Student: The target is a BLUF domain-containing protein from Leeuwenhoekiella.

Target sequence: MFYYLIYLSDSSNSTTPNAIQDILDNVADWNKELDISGFLVYRDGNFLQLLEGNKNEVLALFSKIKNDKRHKNVTQILEDESENRIFSDYESGFLVPKNKLVLDKLNNYLLNLKLLENQKINSTISILENILAKMH

Starting minibinder: IFKKGSILELLSKQKSKDEDGNTVYAYVILETYGTERTLWIFRIVFDKKGNFLKIVIRIFPLN

Co-folded model of the target and the binder:
Amino acid sequence: MFYYLIYLSDSSNSTTPNAIQDILDNVADWNKELDISGFLVYRDGNFLQLLEGNKNEVLALFSKIKNDKRHKNVTQILEDESENRIFSDYESGFLVPKNKLVLDKLNNYLLNLKLLENQKINSTISILENILAKMH
Amino acid sequence: IFKKGSILELLSKQKSKDEDGNTVYAYVILETYGTERTLWIFRIVFDKKGNFLKIVIRIFPLN
């Protein structure tokens, strides 16, 4: 069984652009060591992240994420379990509002996941797509 | 706030502290009205003495 969790947060007022870039540059390596897949998006002061892996490892990582001073207002959106790893192609990056290429890559990835024809995952993907569209 | 007759599902409920030590209750609610689905995020903030400070609402219409 795999576990996934989605959260939304705001960058802290004191968090510099360099600190944001450091997070985005390093998140893939951190999660790889824990066998955690998913993605991280930053847009106009907001973080959206999906974490997938072993439930105890994801929850331990999320506890550390909640205590990270570089963001605030960390809000879990939903959590669920799956027999198979769904978000196996881990993506991370800095999503700039005017960088259509990065947004298109993420949207295409989510669209391909919907082709799995799983009603549960399609609902989750719809929530992600609509949050991404409204992040400003 | 919700449309009359909508079906509400609580997706998440959490209690935390913000950077000022305020208590924050966060609720994530999925509203379904016919074919319309809307995601609501409520953050309700109380100070260290327990006084209500504010409510912050984010709304995401879904397809």
């Amino acid at each position: 069984m795999f576990y996934y969790l989605i959260y939304l947060s705001d960058s802290s007022n004191s968090t510099t652009p360099n600190a944001i870039q450091d997070i985005l540059d390093n998140v893939a390596d951190w999660n790889k060591e824990l066998d955690i897949s998913g993605f991280l998006v930053y847009r106009d002061g907001n973080f959206l992240q999906l974490l997938e892996g072993n439930k105890n490892e994801v929850l331990a990582l999320f506890s550390k994420i909640k205590n990270d001073k570089r963001h605030k207002n960390v809000t879990q959106i939903l959590e669920d379990e799956s027999e198979n790893r769904i978000f196996s192609d881990y993506e991370s990056g800095f999503l700039v509002p005017k960088n259509k290429l990065v947004l298109d890559k993420l949207n295409n990835y989510l669209l391909n996941l919907k082709l799995l024809e799983n009603q549960k995952i399609n609902s989750t993907i719809s929530i992600l797509e609509n949050i991404l569209a409204k992040m400003h | 706030i919700f449309k009359k007759g909508s079906i509400l599902e609580l997706l998440s409920k959490q209690k935390s502290k913000d950077e000022d030590g305020n208590t924050v209750y966060a609720y994530v609610i999925l509203e379904t009205y016919g074919t319309e689905r809307t995601l609501w995020i409520f953050r309700i903030v109380f100070d260290k003495k327990g006084n209500f400070l504010k409510i912050v609402i984010r709304i995401f219409p879904l397809n």

Tutor: Every structure and binding effect discussed here is computed, not measured.

Student: The first variant changes binder Glu19 to His and Leu62 to Lys, both in loops. Glu19 grazes target Lys72, and Leu62 rests against target Ile127 and Asn130. What happens?

Tutor: It is predicted to bind more tightly and becomes the template, the design that further substitutions build on. His19 hydrogen-bonds to the backbone of target His71, while Lys62 only brushes target Asn130. The new bond may help, as may added packing elsewhere, but neither substitution is tested alone.

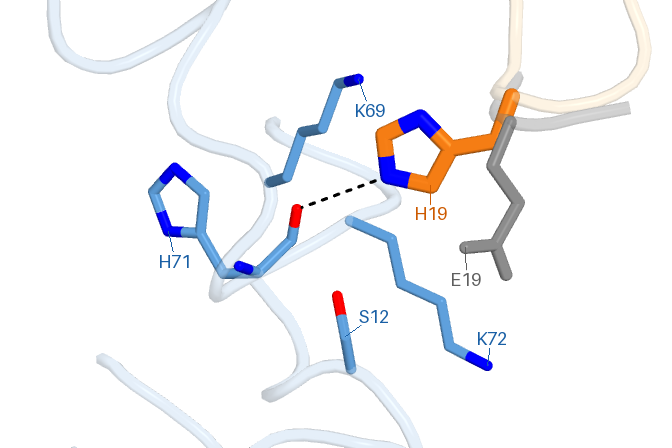
Glu19 to His near target Ser12, Lys69, His71 and Lys72, with the old side chain gray, the new one orange and target residues blue. Only one of the repeated predictions is pictured each time, with dashes for its possible hydrogen bonds; the description keeps to bonds found in a majority of the models.

Student: What about His19 to Glu with Arg37 to Glu? His19 has that backbone bond, and Arg37, on strand 3, hydrogen-bonds to target Ser123 and, through backbone, Asn130.

Tutor: This is a poorer predicted binder, so the template stays. Both glutamates make only glancing contacts, and the lost hydrogen bonds probably account for the decline.

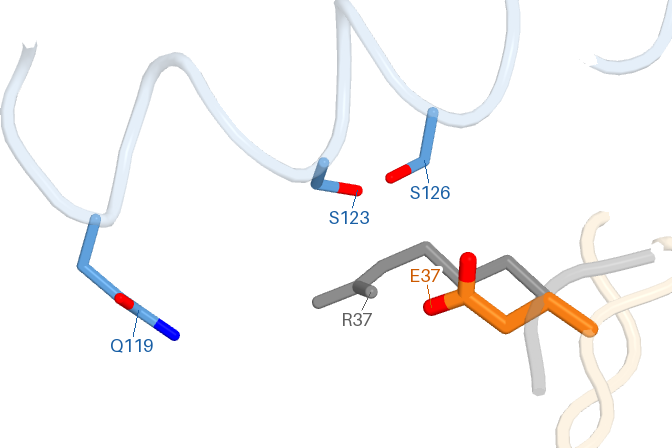
Arg37 to Glu, with target Gln119, Ser123 and Ser126.

Student: On strand 3, Leu39 packs against target Ile77, Ile127 and Ile131, and Arg43 hydrogen-bonds to target Asn73 and Thr75. How do Leu39 to Phe and Arg43 to Asn fare?

Tutor: They are predicted to destabilize the complex greatly. The binder cannot be placed reliably, so its new contacts are unknown. Phenylalanine may crowd the isoleucines, and asparagine may be too short to reach arginine's partners.

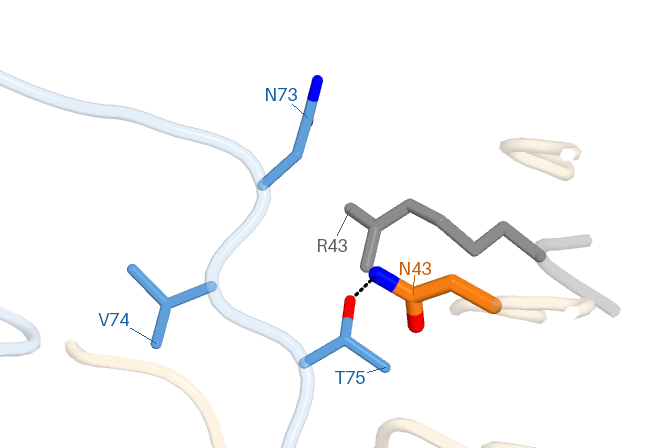
Arg43 to Asn, with target Asn73, Val74 and Thr75.

Student: Next come Lys13 to Ser and His19 to Glu. Lys13, on strand 1, has no lasting target contact, while His19 bonds to target His71.

Tutor: The pair is predicted to boost binding, and both substitutions enter the template. Ser13 also lacks a steady partner, Glu19 merely skims target Ser12 and Lys72, and binder Arg37 gains a hydrogen bond to target Ser126. These contacts do not clearly explain the gain, though the histidine's bond appears dispensable.

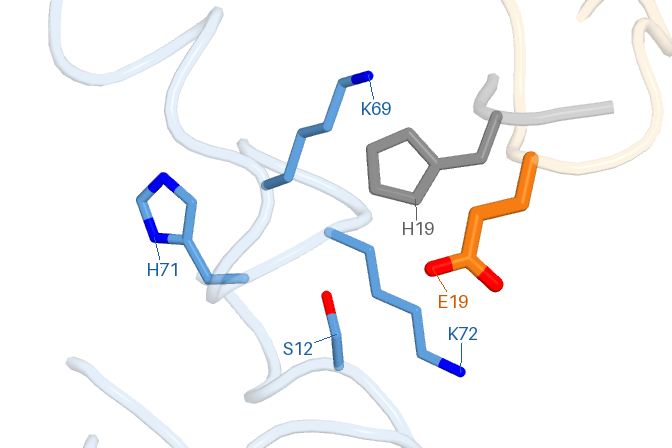
His19 to Glu, with target Ser12, Lys69, His71 and Lys72.

Student: And Arg37 to Glu with Val56 to Phe? Arg37 now touches target Ser123, Ser126 and Asn130, while Val56, on strand 4, has no regular partner.

Tutor: This variant is a better predicted binder and becomes the template. The binder shifts, with Glu37 forming a salt bridge to target Lys134 and Phe56 lying against target Asp10 and Asn73. On strand 1, Leu11 now meets target Ile127, and binder Ser12 moves its hydrogen bond from the backbone of target Gln76 to that of Ile77. Glu37 also appears in an earlier, losing variant, so its value may depend on this pose or on the aromatic ring accompanying it.

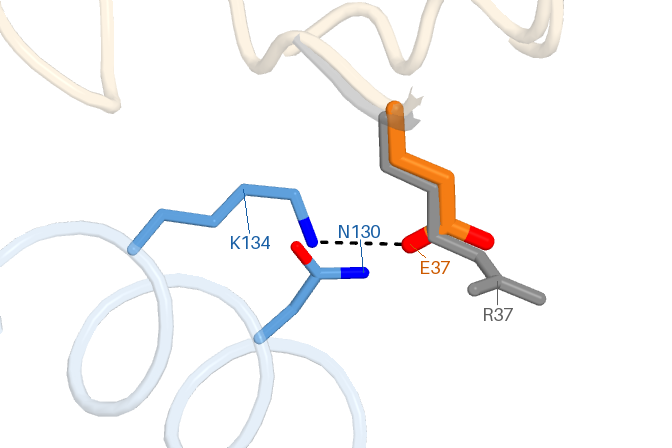
Arg37 to Glu, with target Asn130 and Lys134 and the old binder overlaid on the new pose.

Student: Suppose we change Leu30 to Arg and Arg43 to Glu. Leu30, on strand 2, lightly touches target Asn130 and Lys134. Arg43 lies along target Asn73 and Thr75 and bonds to the backbone of Val74.

Tutor: That is predicted to bind far more weakly, and no dependable arrangement emerges. Glutamate cannot donate hydrogen bonds as arginine does, and Arg30 might repel target Lys134, but the two effects cannot be separated.

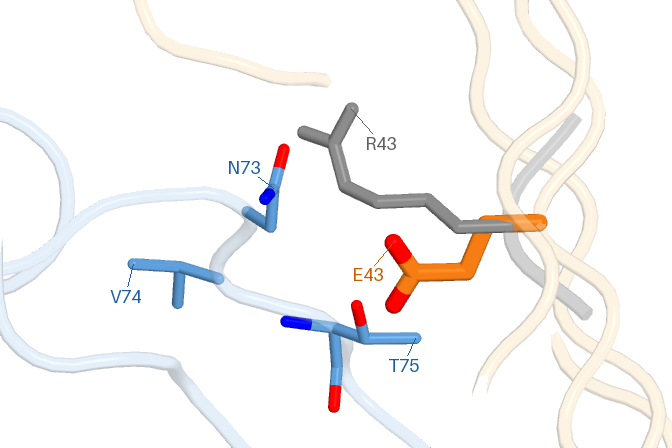
Arg43 to Glu, overlaid on the template's pose, with target Asn73, Val74 and Thr75.

Student: What of Lys17 to Ala and Arg58 to Val? Lys17, on strand 1, makes a backbone hydrogen bond with target Lys66. Arg58, on strand 4, packs against target Leu8, pairs with Asp10 and bonds to the backbone of Asn73.

Tutor: Together they are predicted to diminish binding sharply. Neither new residue keeps a steady contact, and the binder slips, with its Ser12 bonding to target Gln76 again. Losing arginine's salt bridge and reach is a likely cause, since valine is short and uncharged.

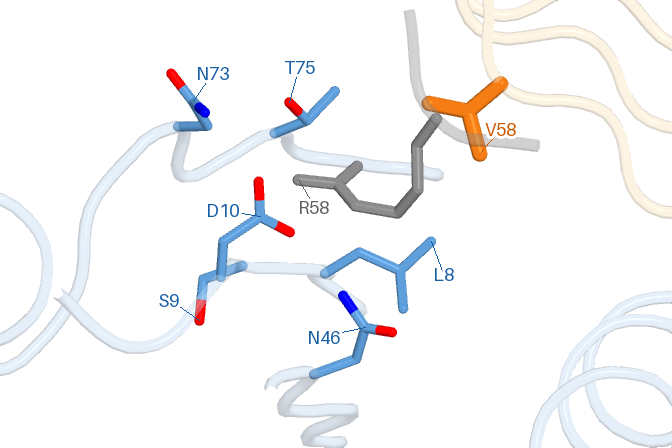
Arg58 to Val, with target Leu8, Ser9, Asp10, Asn46, Asn73 and Thr75.

Student: In the loops, Thr35 has no stable contact, while Lys62 now hydrogen-bonds to target Asn46 and the backbone of Asp44. What follows from Thr35 to Lys and Lys62 to Leu?

Tutor: A much poorer predicted binder. Lys35 finds no partner, Leu62 settles against target Asn130, and the pose changes. Leucine's side chain cannot replace lysine's hydrogen bonds, which may help hold the template's pose.

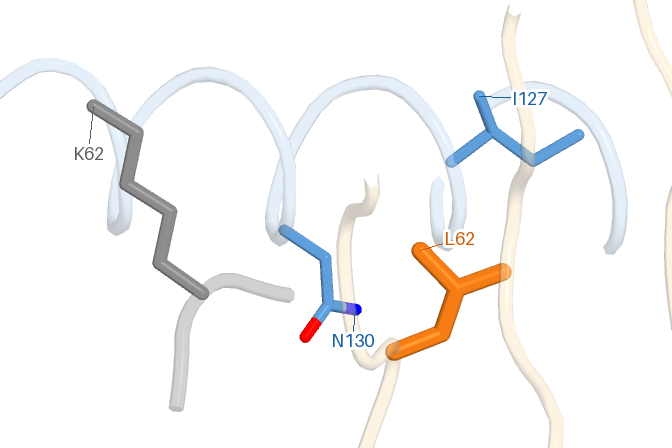
Lys62 to Leu, with target Ile127 and Asn130 and the old binder overlaid on the new pose.

Student: How about Phe56 to Glu and Pro61 to Asp? Phe56 covers target Asp10 and Asn73, and Pro61, in a loop, leans on target Lys134.

Tutor: They are predicted to destabilize the complex. Glu56 hardly reaches target Asn73, and Asp61 only grazes target Lys134, without a salt bridge. Binder Arg58 and Lys62 also lose their bonds to the target backbone. Reduced packing probably matters, and Glu56 may be repelled by target Asp10.

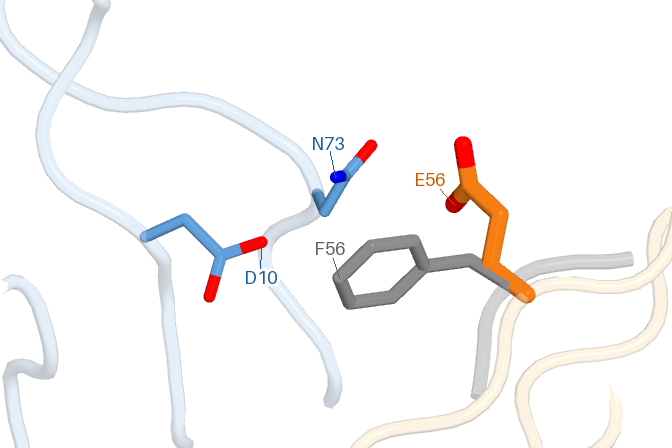
Phe56 to Glu, with target Asp10 and Asn73.

Student: Another variant combines Ile41 to Thr with Phe56 to Tyr. Ile41, on strand 3, contacts target Leu8, and Phe56 sits on target Asp10 and Asn73.

Tutor: It is predicted to bind much more weakly, and its position on the target is uncertain. Both substitutions introduce a hydroxyl group. Threonine may weaken the nonpolar contact with target Leu8, or tyrosine's hydroxyl may fit badly.

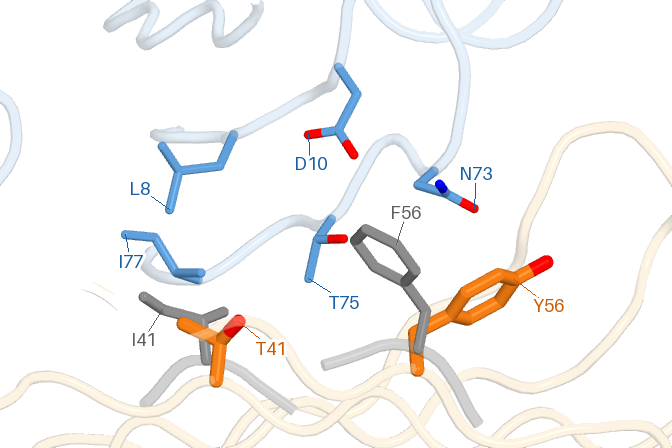
Phe56 to Tyr and Ile41 to Thr, overlaid on the template's pose, with target Leu8, Asp10, Asn73, Thr75 and Ile77.

Student: And Lys17 to Trp with Val28 to Leu? Lys17 has its backbone bond with target Lys66, and Val28, on strand 2, touches target Ile77.

Tutor: Predicted binding is essentially unchanged, and the template stays. Trp17 keeps the backbone bond, which presumably does not require lysine. Leu28 trades its packing for faint contacts with target Ile127 and Ile131. Both positions seem to tolerate these changes, unless opposite effects cancel.

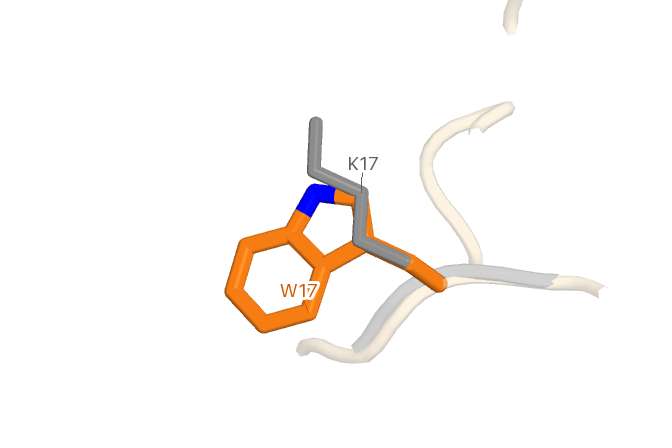
Lys17 to Trp, with no target residue near enough to draw.

Student: What do Arg43 to Gln and Phe56 to Thr do? Arg43 spans target Asn73 to Thr75, and Phe56 meets target Asp10 and Asn73.

Tutor: They are predicted to diminish binding. Gln43 bonds to target Thr75 and the backbone of Val74 but no longer packs against Asn73. Thr56 keeps target Asn73 and loses Asp10. Although new hydrogen bonds also form elsewhere, they apparently do not repay the packing of the larger side chains.

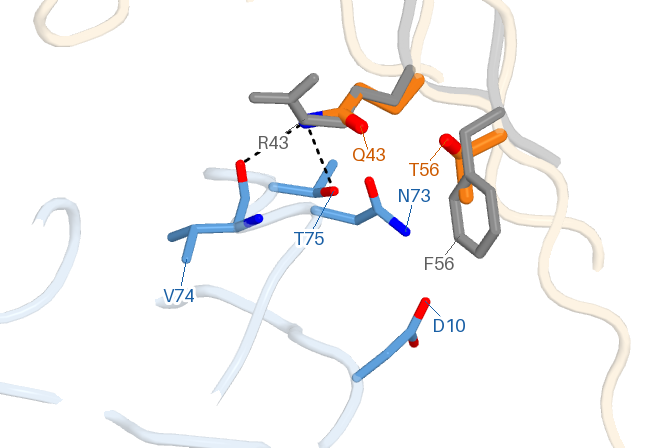
Arg43 to Gln and Phe56 to Thr, with target Asp10, Asn73, Val74 and Thr75.

Student: Then consider Glu19 to His and Arg43 to His. Glu19 now brushes target Lys66 and Asn67, and Arg43 holds target Asn73, Val74 and Thr75.

Tutor: The complex is predicted to be strongly destabilized. His43 bonds only to target Thr75, His19 makes just slight contacts, and the binder moves. Since His19 appears in an earlier improvement, suspicion falls more on the loss of Arg43, though that improvement involves a different pose.

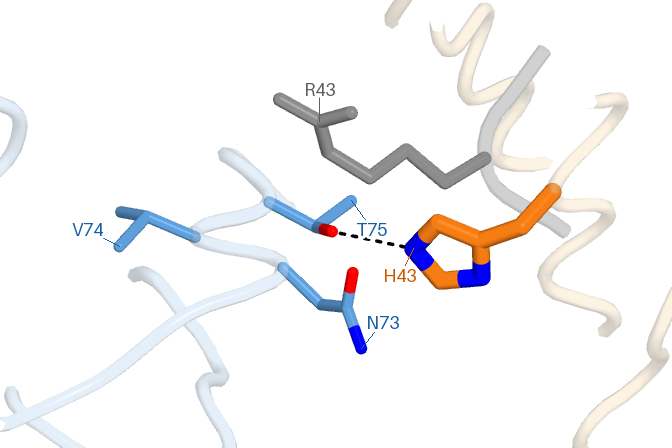
Arg43 to His, with target Asn73, Val74 and Thr75.

Student: Ser16, on strand 1, rests on target Gln76, and Lys62 bonds to target Asp44 and Asn46. What about Ser16 to Asn and Lys62 to Arg?

Tutor: This variant is predicted to bind far more weakly. In its altered pose, Asn16 skims target Val74 and Arg62 has no lasting contact. Positive charge alone may not suffice at position 62, though Asn16 could also be responsible.

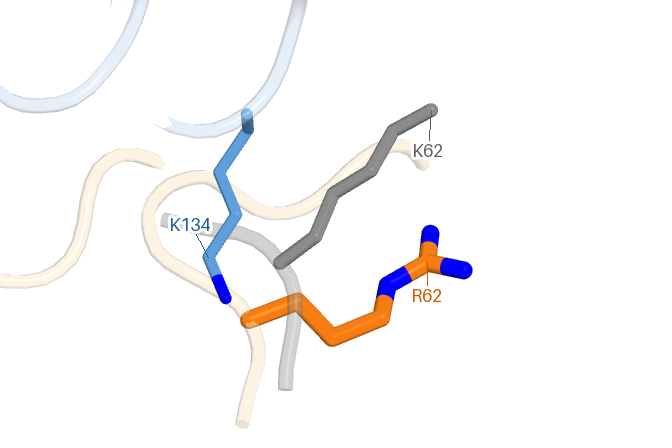
Lys62 to Arg, with target Lys134 and the old binder overlaid on the new pose.

Student: How do Ile41 to Leu and Arg58 to Leu compare with the template? Both old residues touch target Leu8, and Arg58 also engages target Asp10 and Asn73.

Tutor: They make a far poorer predicted binder. Leu41 packs against target Thr75 instead, and Leu58 scarcely reaches target Lys134. As with valine, a nonpolar residue at position 58 forfeits the salt bridge, which plausibly contributes.

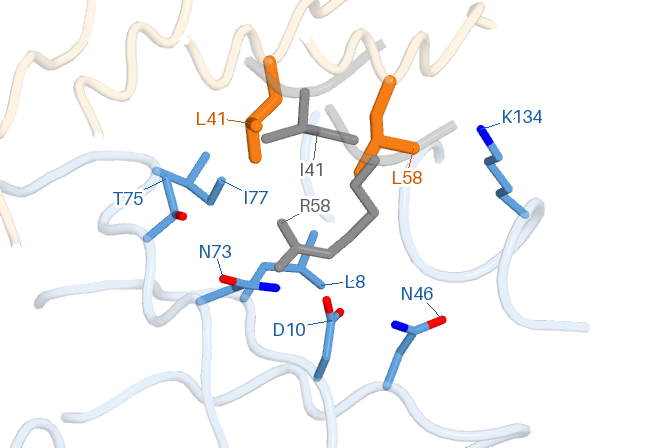
Arg58 to Leu and Ile41 to Leu, with target Leu8, Asp10, Asn46, Asn73, Thr75, Ile77 and Lys134.

Student: And Glu37 to Asp with Leu39 to Phe? Glu37 pairs with target Lys134, and Leu39 nestles against target Asn130, Ile131 and Lys134.

Tutor: These are predicted to diminish binding greatly, leaving no trustworthy placement. The shorter aspartate may miss the lysine. Both variants containing Phe39 lose a clear pose, which suggests the ring is too bulky, although neither isolates it.

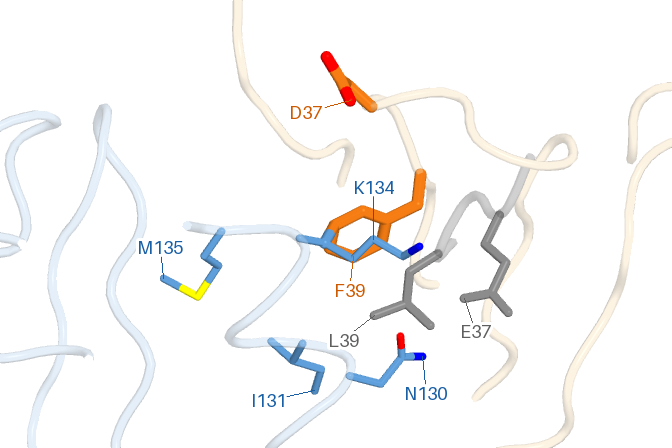
Leu39 to Phe and Glu37 to Asp, with target Asn130, Ile131, Lys134 and Met135.

Student: Which design comes out best overall?

Tutor: The fifth variant, a far better predicted binder than the start, with a confidently modelled interface. It carries Lys13 to Ser, Arg37 to Glu, Val56 to Phe and Leu62 to Lys, while position 19 is back to glutamate.

Final sequence: IFKKGSILELLSSQKSKDEDGNTVYAYVILETYGTEETLWIFRIVFDKKGNFLKIFIRIFPKN

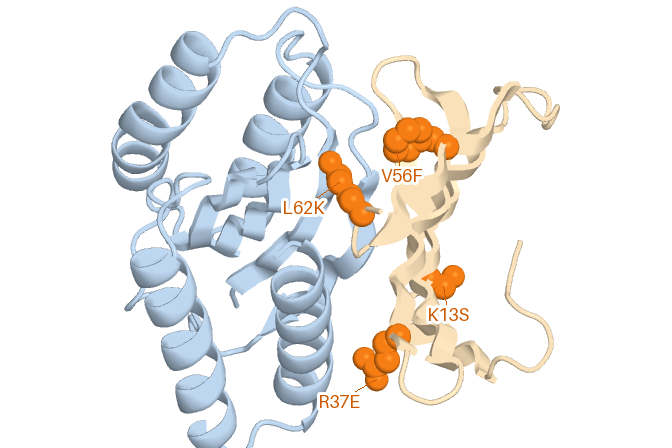
The final complex, with the target pale blue, the binder pale orange and side chains that differ from the start as orange spheres.

Student: So what does this target want from a binder?

Tutor: The predictions favor a sheet with nonpolar side chains at its center: Leu39 against target Ile131, Ile41 against target Leu8 and, less strictly, Val28 against target Ile77. Along its edge, binder Ser12, Gln14 and Ser16 follow the target strand from Gln76 to Leu78.

Around that center they favor long, charged side chains: Arg58 for target Asp10, Arg43 for target Asn73 to Thr75, Glu37 for target Lys134, and Lys62 for target Asp44 and Asn46. Phe56 adds a broad face over target Asp10 and Asn73.

Because the substitutions come in pairs, each preference is an inference. Still, the predictions argue against shortening either arginine, replacing Lys62, putting phenylalanine at position 39, or making positions 41 and 56 more polar.